Biochemist: The target is an NlpC/P60 domain-containing protein from Burkholderiales.

Target sequence: MDVKYYQEQNYPNPPCWNMVADVYTRELGQGVQDFRTVTDSIRDIANAFRFALQKSNNGFMQIPEPVNMCIVLMGKSHKLGIHHCGIFLDGHVLHALPEGVVYQDMASLKDIYPLIEFWSKA

Starting minibinder: SNMSREELSRAGERYEQEMLALFKAGASRAEFAAVGNKYIELHRRNGTPEDVQDAQLLVSAFLEYIQ

Modelled complex:
């Protein structure tokens, strides 16, 4: 997987999910269902990722430890919950923000996002 | 503050719905941030420091979605 290719991309809103979808399409030949249509509340939109991944069409399960290419869900606080996503690779997470795609080590990431979940297809 | 906890919650919900509508409509970062700043200021004037922090985190999380 060429991390530099993804760091050179400019993803449409929401960049985090659109990058994850691009990675899955390009590297695995798989689709990931768009979550943007599943919530009526701003606080619930942050949780929409988990529900989208659990749907049978995607087939993801939460796992206790990361594996390469698993989806990483992230949240800035317990009250806000999960609202951000990325891809785990070699002790880092590749994730897209409006200012660009970042390849960030887990320790630094945990300082920003105290809530972290790992999701993989069984 | 002149606002009860319940009044603050209702006023906050109105700003939250406005932000959600802008997000769904694909509004610019500047349009979204303007409403986000009003939401934060509501809590600065009428809430606790924890309310302000929560408001800031919510707006920050949404701004991560918007270029």
């Amino acid at each position: 997987m060429d991390v530099k290719y993804y760091q050179e991309q400019n993803y449409p809103n929401p960049p985090c999910w659109n990058m994850v979808a691009d990675v899955y399409t390009r590297e695995l030949g798989q689709g990931v269902q768009d979550f943007r249509t599943v919530t009526d509340s701003i606080r619930d939109i942050a949780n929409a990722f988990r529900f989208a991944l659990q749907k049978s069409n995607n087939g993801f399960m939460q796992i206790p430890e990361p594996v390469n290419m698993c989806i990483v869900l992230m949240g800035k606080s317990h009250k806000l919950g999960i609202h951000h996503c990325g891809i785990f690779l070699d002790g880092h997470v590749l994730h897209a923000l409006p200012e660009g795609v970042v390849y960030q080590d887990m320790a630094s990431l945990k300082d920003i996002y105290p809530l972290i979940e790992f999701w993989s297809k069984a | 503050s002149n606002m009860s906890r319940e009044e603050l919650s209702r006023a906050g919900e109105r700003y939250e719905q406005e932000m959600l509508a802008l997000f769904k409509a694909g509004a610019s970062r500047a349009e979204f941030a303007a409403v986000g700043n009003k939401y934060i200021e509501l809590h600065r004037r009428n809430g606790t420091p924890e309310d302000v922090q929560d408001a800031q985190l919510l707006v920050s999380a949404f701004l991560e979605y918007i270029q």

Structural biologist: All structures and binding changes here are computed predictions, not measurements.

Biochemist: In the first trial, what does E64M do to the binder's predicted affinity?

Structural biologist: Lowers it. Glu64, on the binder's third helix, forms a salt bridge with target Lys76, lies against Leu97 and Tyr113, and hydrogen-bonds to that tyrosine. The variant cannot be placed reliably, probably because methionine supplies neither polar interaction.

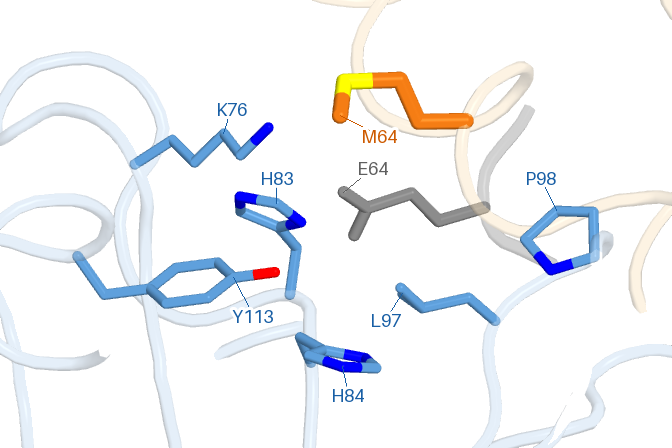
E64M near target Lys76, Leu97 and Tyr113, with the old side chain gray, the new one orange and target residues blue. In every panel, a dashed line is a polar contact in that particular model; a bond that most other predictions lack is treated as absent in the text.

Biochemist: Tell me plainly whether L63P helps or harms predicted binding.

Structural biologist: Harms. Binder Leu63 only grazes target Pro98, yet the variant has no dependable pose. Proline lacks a backbone amide hydrogen and likely distorts helix 3, which carries much of the interface.

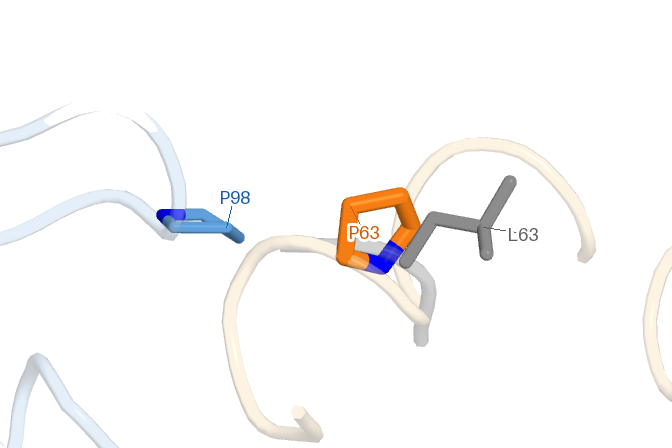
L63P beside target Pro98.

Biochemist: Pick the word for the modelled binding of D54S+L57A+E64F: stronger or weaker?

Structural biologist: Weaker, with an uncertain placement. The binder gives up the acids that pair with target Lys79 and Lys76, plus the leucine resting on Lys76. Any of these losses could contribute.

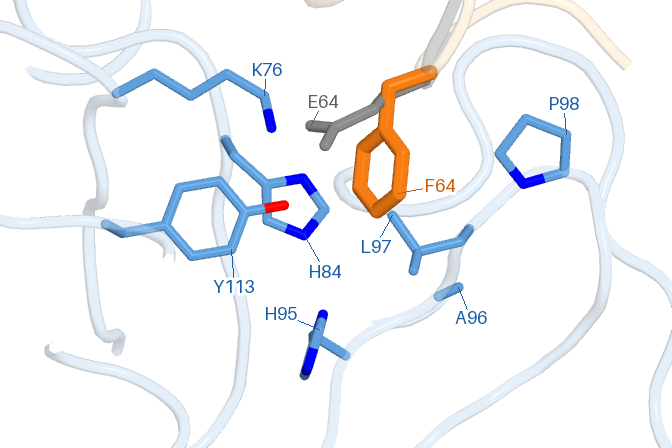
E64F overlaid on the earlier pose, near target Lys76, Leu97 and Tyr113.

Biochemist: What does D54V alone do to predicted affinity?

Structural biologist: Lowers it. Asp54, on binder helix 3, lies against target Lys79 and forms a salt bridge with it. Valine is uncharged and a poor helix former, which may explain why no clear pose emerges.

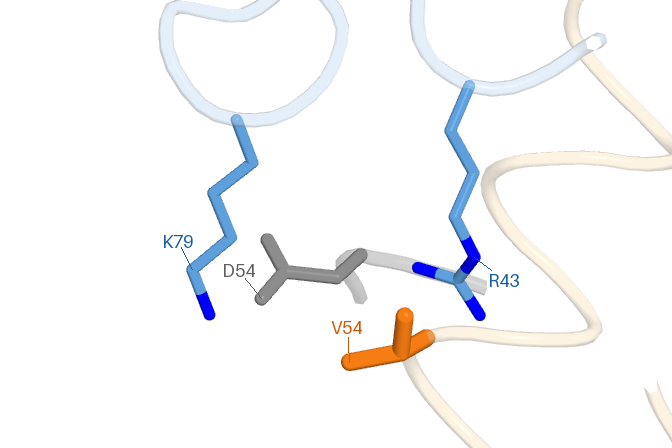
D54V near target Arg43 and Lys79.

Biochemist: Does K24N+D54W+L57Y help or harm computed binding?

Structural biologist: Harms it greatly, so the start remains the running best. There, binder Lys24 hydrogen-bonds from helix 1 to the backbone of target Thr39, while binder Asp54 and Leu57 meet target Lys79 and Lys76. The variant has no reliable placement; lost polar contacts and added bulk are both plausible causes.

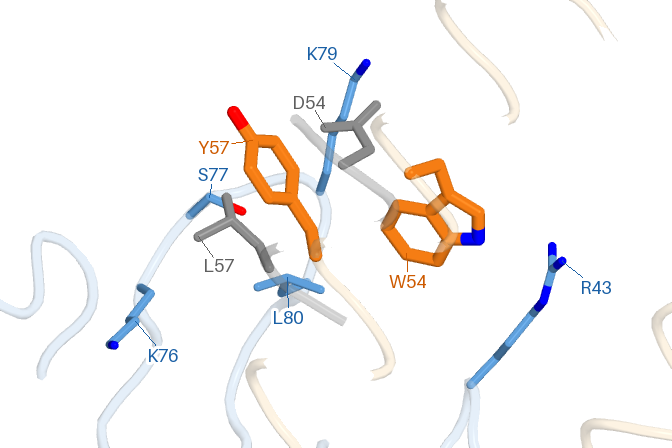
D54W and L57Y near target Lys76, Ser77 and Lys79.

Biochemist: Is E16L predicted to bind more strongly or more weakly?

Structural biologist: More strongly, and it becomes the running best. Glu16, on binder helix 1, touches target Ile42 and pairs with Arg43, whereas leucine makes no consistent contact. Binder Tyr65 gains packing against target Ile42 and Ile45, but other contacts disappear, including binder Tyr39's hydrogen bond to target Arg43. The contacts don't clearly explain the gain.

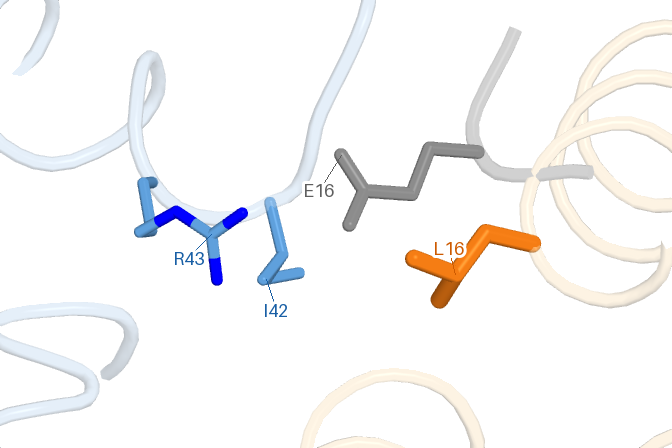
E16L beside target Ile42 and Arg43.

Biochemist: With Leu16 carried forward, what does F62Y do to expected affinity?

Structural biologist: Raises it, so Tyr62 joins the running best. Either ring, projecting from helix 3, rests on target Ile42. Elsewhere, binder Leu20 and Phe23 gain contact with target Ser41 and Asp40, respectively. The hydroxyl shows no hydrogen bond to the target here, so the benefit may come from a shift in seating.

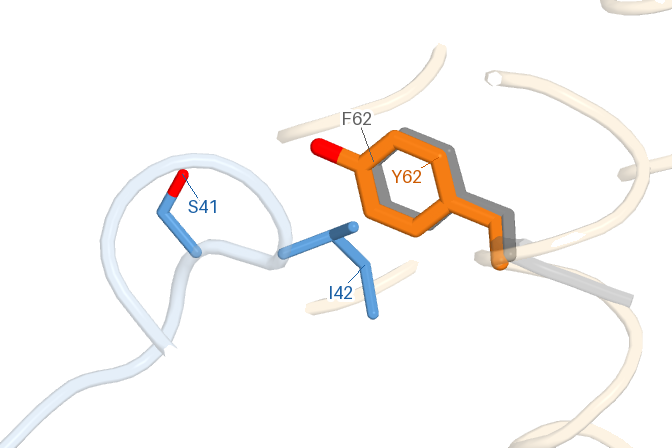
F62Y beside target Ser41 and Ile42.

Biochemist: On that background, does D54S help or harm predicted binding?

Structural biologist: Harms it badly. The salt bridge to target Lys79 is lost, and the pose becomes doubtful. Since polar serine and nonpolar valine both do worse than aspartate, the negative charge is probably what matters.

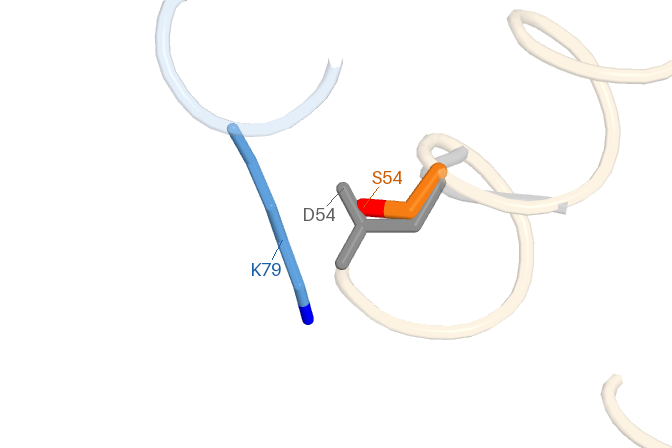
D54S overlaid on the earlier pose, beside target Lys79.

Biochemist: Stronger or weaker for the modelled binding of Y65I?

Structural biologist: Far weaker. Tyr65, at the end of binder helix 3, nestles against target Pro14, Ile42 and Ile45. It hydrogen-bonds to the backbone of target His83, while its own backbone bonds to Asn13. Isoleucine keeps Pro14 and touches target Cys16 and His84, but loses both bonds and both isoleucine contacts. Hydrophobicity alone seems insufficient without tyrosine's reach and hydroxyl.

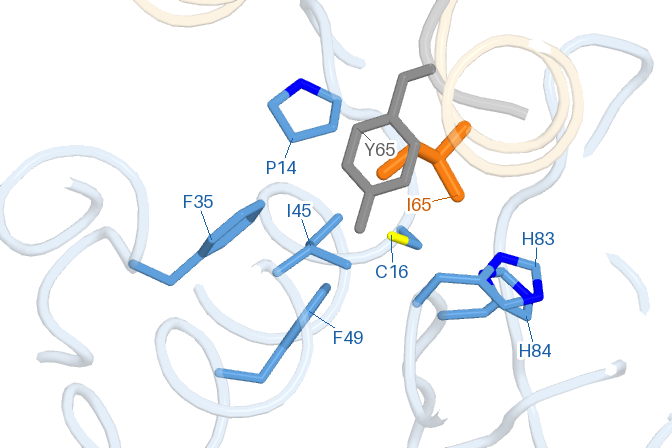
Y65I among target Pro14, Cys16, Ile45, His83 and His84.

Biochemist: What does Y62W+Y65E+I66K do to computed affinity?

Structural biologist: Lowers it sharply, leaving no trustworthy pose. Binder Tyr62 normally meets target Ile42, and binder Ile66, in the tail, just brushes target Pro98. Putting a charge into Tyr65's largely nonpolar surroundings looks costly, though this trial doesn't isolate that substitution.

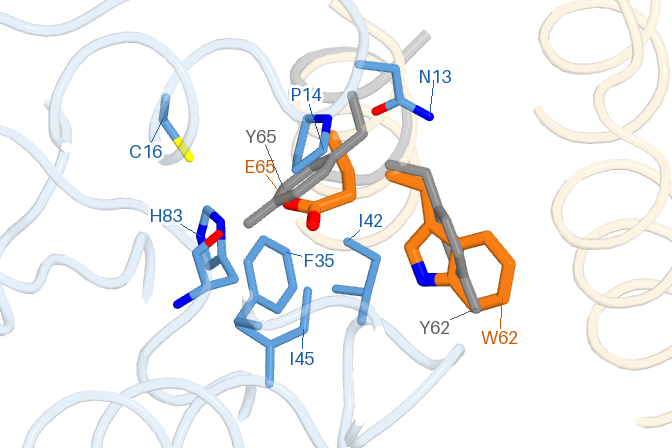
Y65E and Y62W overlaid on the earlier pose, near target Pro14, Ile42 and His83.

Biochemist: Tell me whether L58V+S60H+Y65R helps or harms predicted binding.

Structural biologist: Harms it severely. In the running best, Leu58 leans on target Arg43 and Ser60 hydrogen-bonds to target Lys76. Replacing both along with Tyr65 leaves the placement unresolved. Arginine probably suits the tyrosine's site poorly, but all three may contribute.

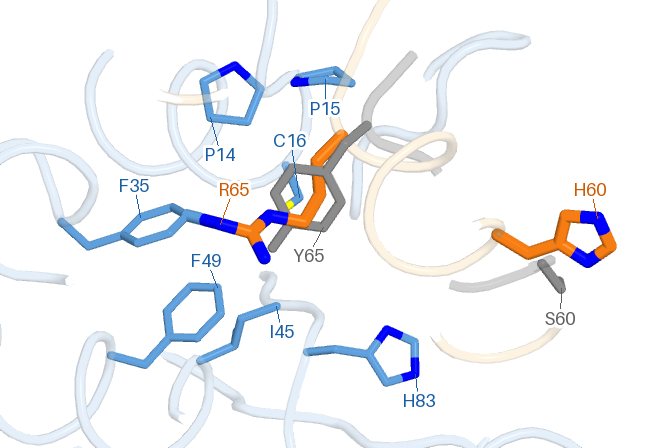
Y65R and S60H, with target Pro14, Cys16, Ile45 and His83.

Biochemist: Pick the word for Y62E's expected binding: stronger or weaker?

Structural biologist: Much weaker, with no convincing pose. Phenylalanine and tyrosine both cover target Ile42, and a charged glutamate is presumably a poor partner for that hydrophobic side chain.

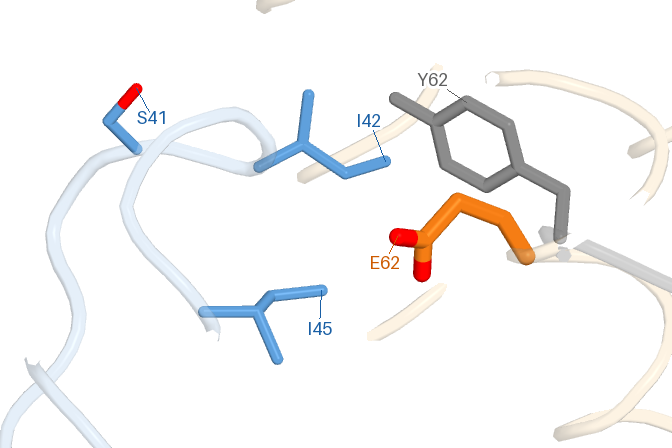
Y62E near target Ser41, Ile42 and Ile45.

Biochemist: What does L16E+L20I+L58E do to predicted affinity?

Structural biologist: Raises it, giving a new running best. Restored Glu16 forms a salt bridge with target Arg43. So does Glu58, where leucine only packed, and it also touches target Leu80. Binder Ile20 keeps the contact with target Ser41, and binder Tyr62 gains a hydrogen bond to target Ile42's backbone. Charge pairing may help, but no substitution earns sole credit, especially as removing Glu16 was favorable earlier.

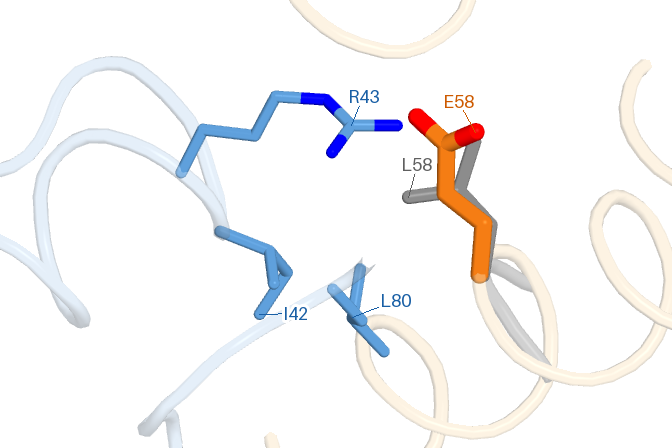
L58E near target Ile42, Arg43 and Leu80.

Biochemist: From there, does F23R+E50S+A61E help or harm modelled binding?

Structural biologist: Harms it greatly. Beforehand, binder Phe23 touches target Asp40, binder Glu50 has no stable partner, and binder Ala61 tucks against target Ile42 and His83. Afterward, no clear arrangement emerges. Glutamate may crowd the alanine's space, though the effects can't be separated.

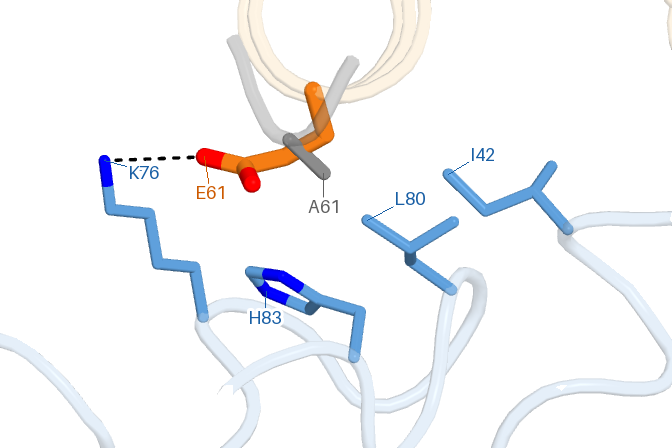
A61E among target Ile42, Lys76, Leu80 and His83.

Biochemist: Is predicted binding stronger or weaker with E64W?

Structural biologist: Far weaker. Tryptophan keeps contact with target Leu97 and reaches Pro15, His84 and Pro98, but forfeits the Lys76 salt bridge and Tyr113 hydrogen bond. Binder Ser60 also lets go of target Lys76. The new packing apparently cannot replace those polar links.

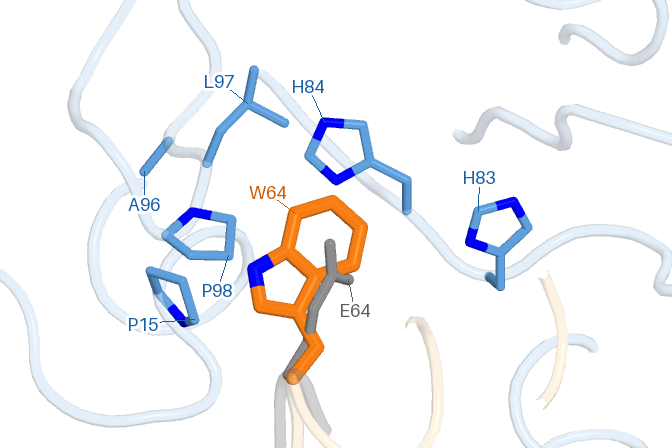
E64W, with the old binder overlaid on the new pose, near target Pro15, His84, Leu97 and Pro98.

Biochemist: What does A33L+E58L+E64D do to computed affinity?

Structural biologist: Raises it, and all three enter the running best. Asp64, though shorter, preserves the bonds to target Lys76 and Tyr113. Leu58 trades a salt bridge for packing against target Ile42 and Arg43. Position 33, on helix 2, has no persistent target contact either way, while binder Arg29 gains a salt bridge to target Glu99. Which substitution drives the gain is unclear.

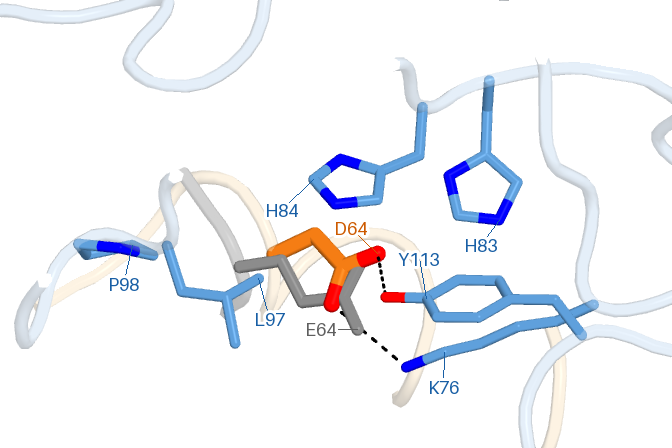
E64D near target Lys76, Leu97 and Tyr113.

Biochemist: Does K24E+D64F+Y65M help or harm predicted binding?

Structural biologist: Harms it badly, and the pose is unreliable. Binder Lys24 now lies against target Asp40, so glutamate could be repelled. The other substitutions remove the acid facing target Lys76 and the tyrosine bonded to target His83's backbone. Each could contribute.

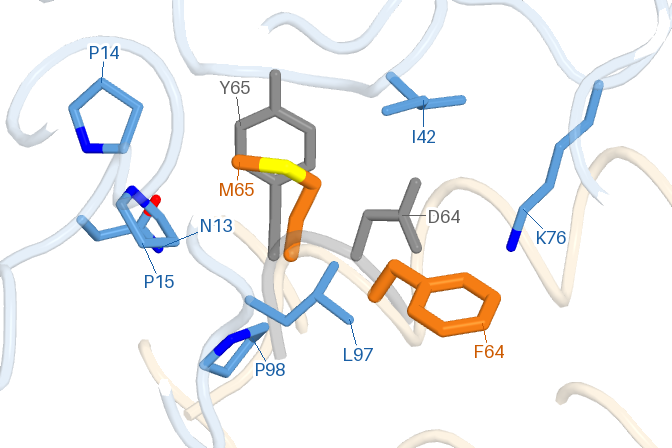
Y65M and D64F overlaid on the earlier pose, near target Pro14, Ile42, Lys76 and Leu97.

Biochemist: Which design ranks best overall?

Structural biologist: The one differing from the start by L20I+A33L+F62Y+E64D, with positions 16 and 58 back at their original residues. Its predicted binding is far stronger than the start's.

Its sequence: SNMSREELSRAGERYEQEMIALFKAGASRAEFLAVGNKYIELHRRNGTPEDVQDAQLLVSAYLDYIQ

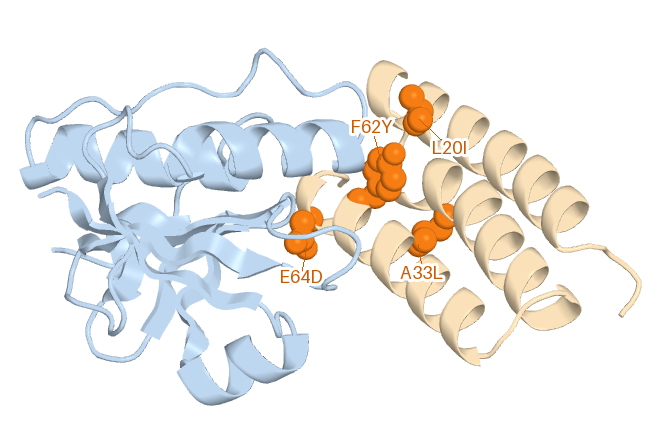
The final complex, with the target pale blue, the binder pale orange and side chains that differ from the start as orange spheres.

Biochemist: So what does this target want from a binder?

Structural biologist: The predictions favor a third helix combining acids with aromatic rings. Binder Asp54 pairs with target Lys79, and an aspartate or glutamate at 64 engages target Lys76 and Tyr113. A ring at 62, preferably tyrosine, covers target Ile42. Tyrosine at 65 spans target Pro14, Ile42 and Ile45 while bonding to His83's backbone. Helix 1 adds packing around target Asp40 and Ser41, and binder positions 16 and 58 accept leucine or glutamate, depending on context.

The predictions argue against neutral residues at 54, hydrophobic ones at 64, glutamate at 62, replacing Tyr65, and proline within helix 3. Keeping position 61 small also looks sensible, though that rests on a combined trial.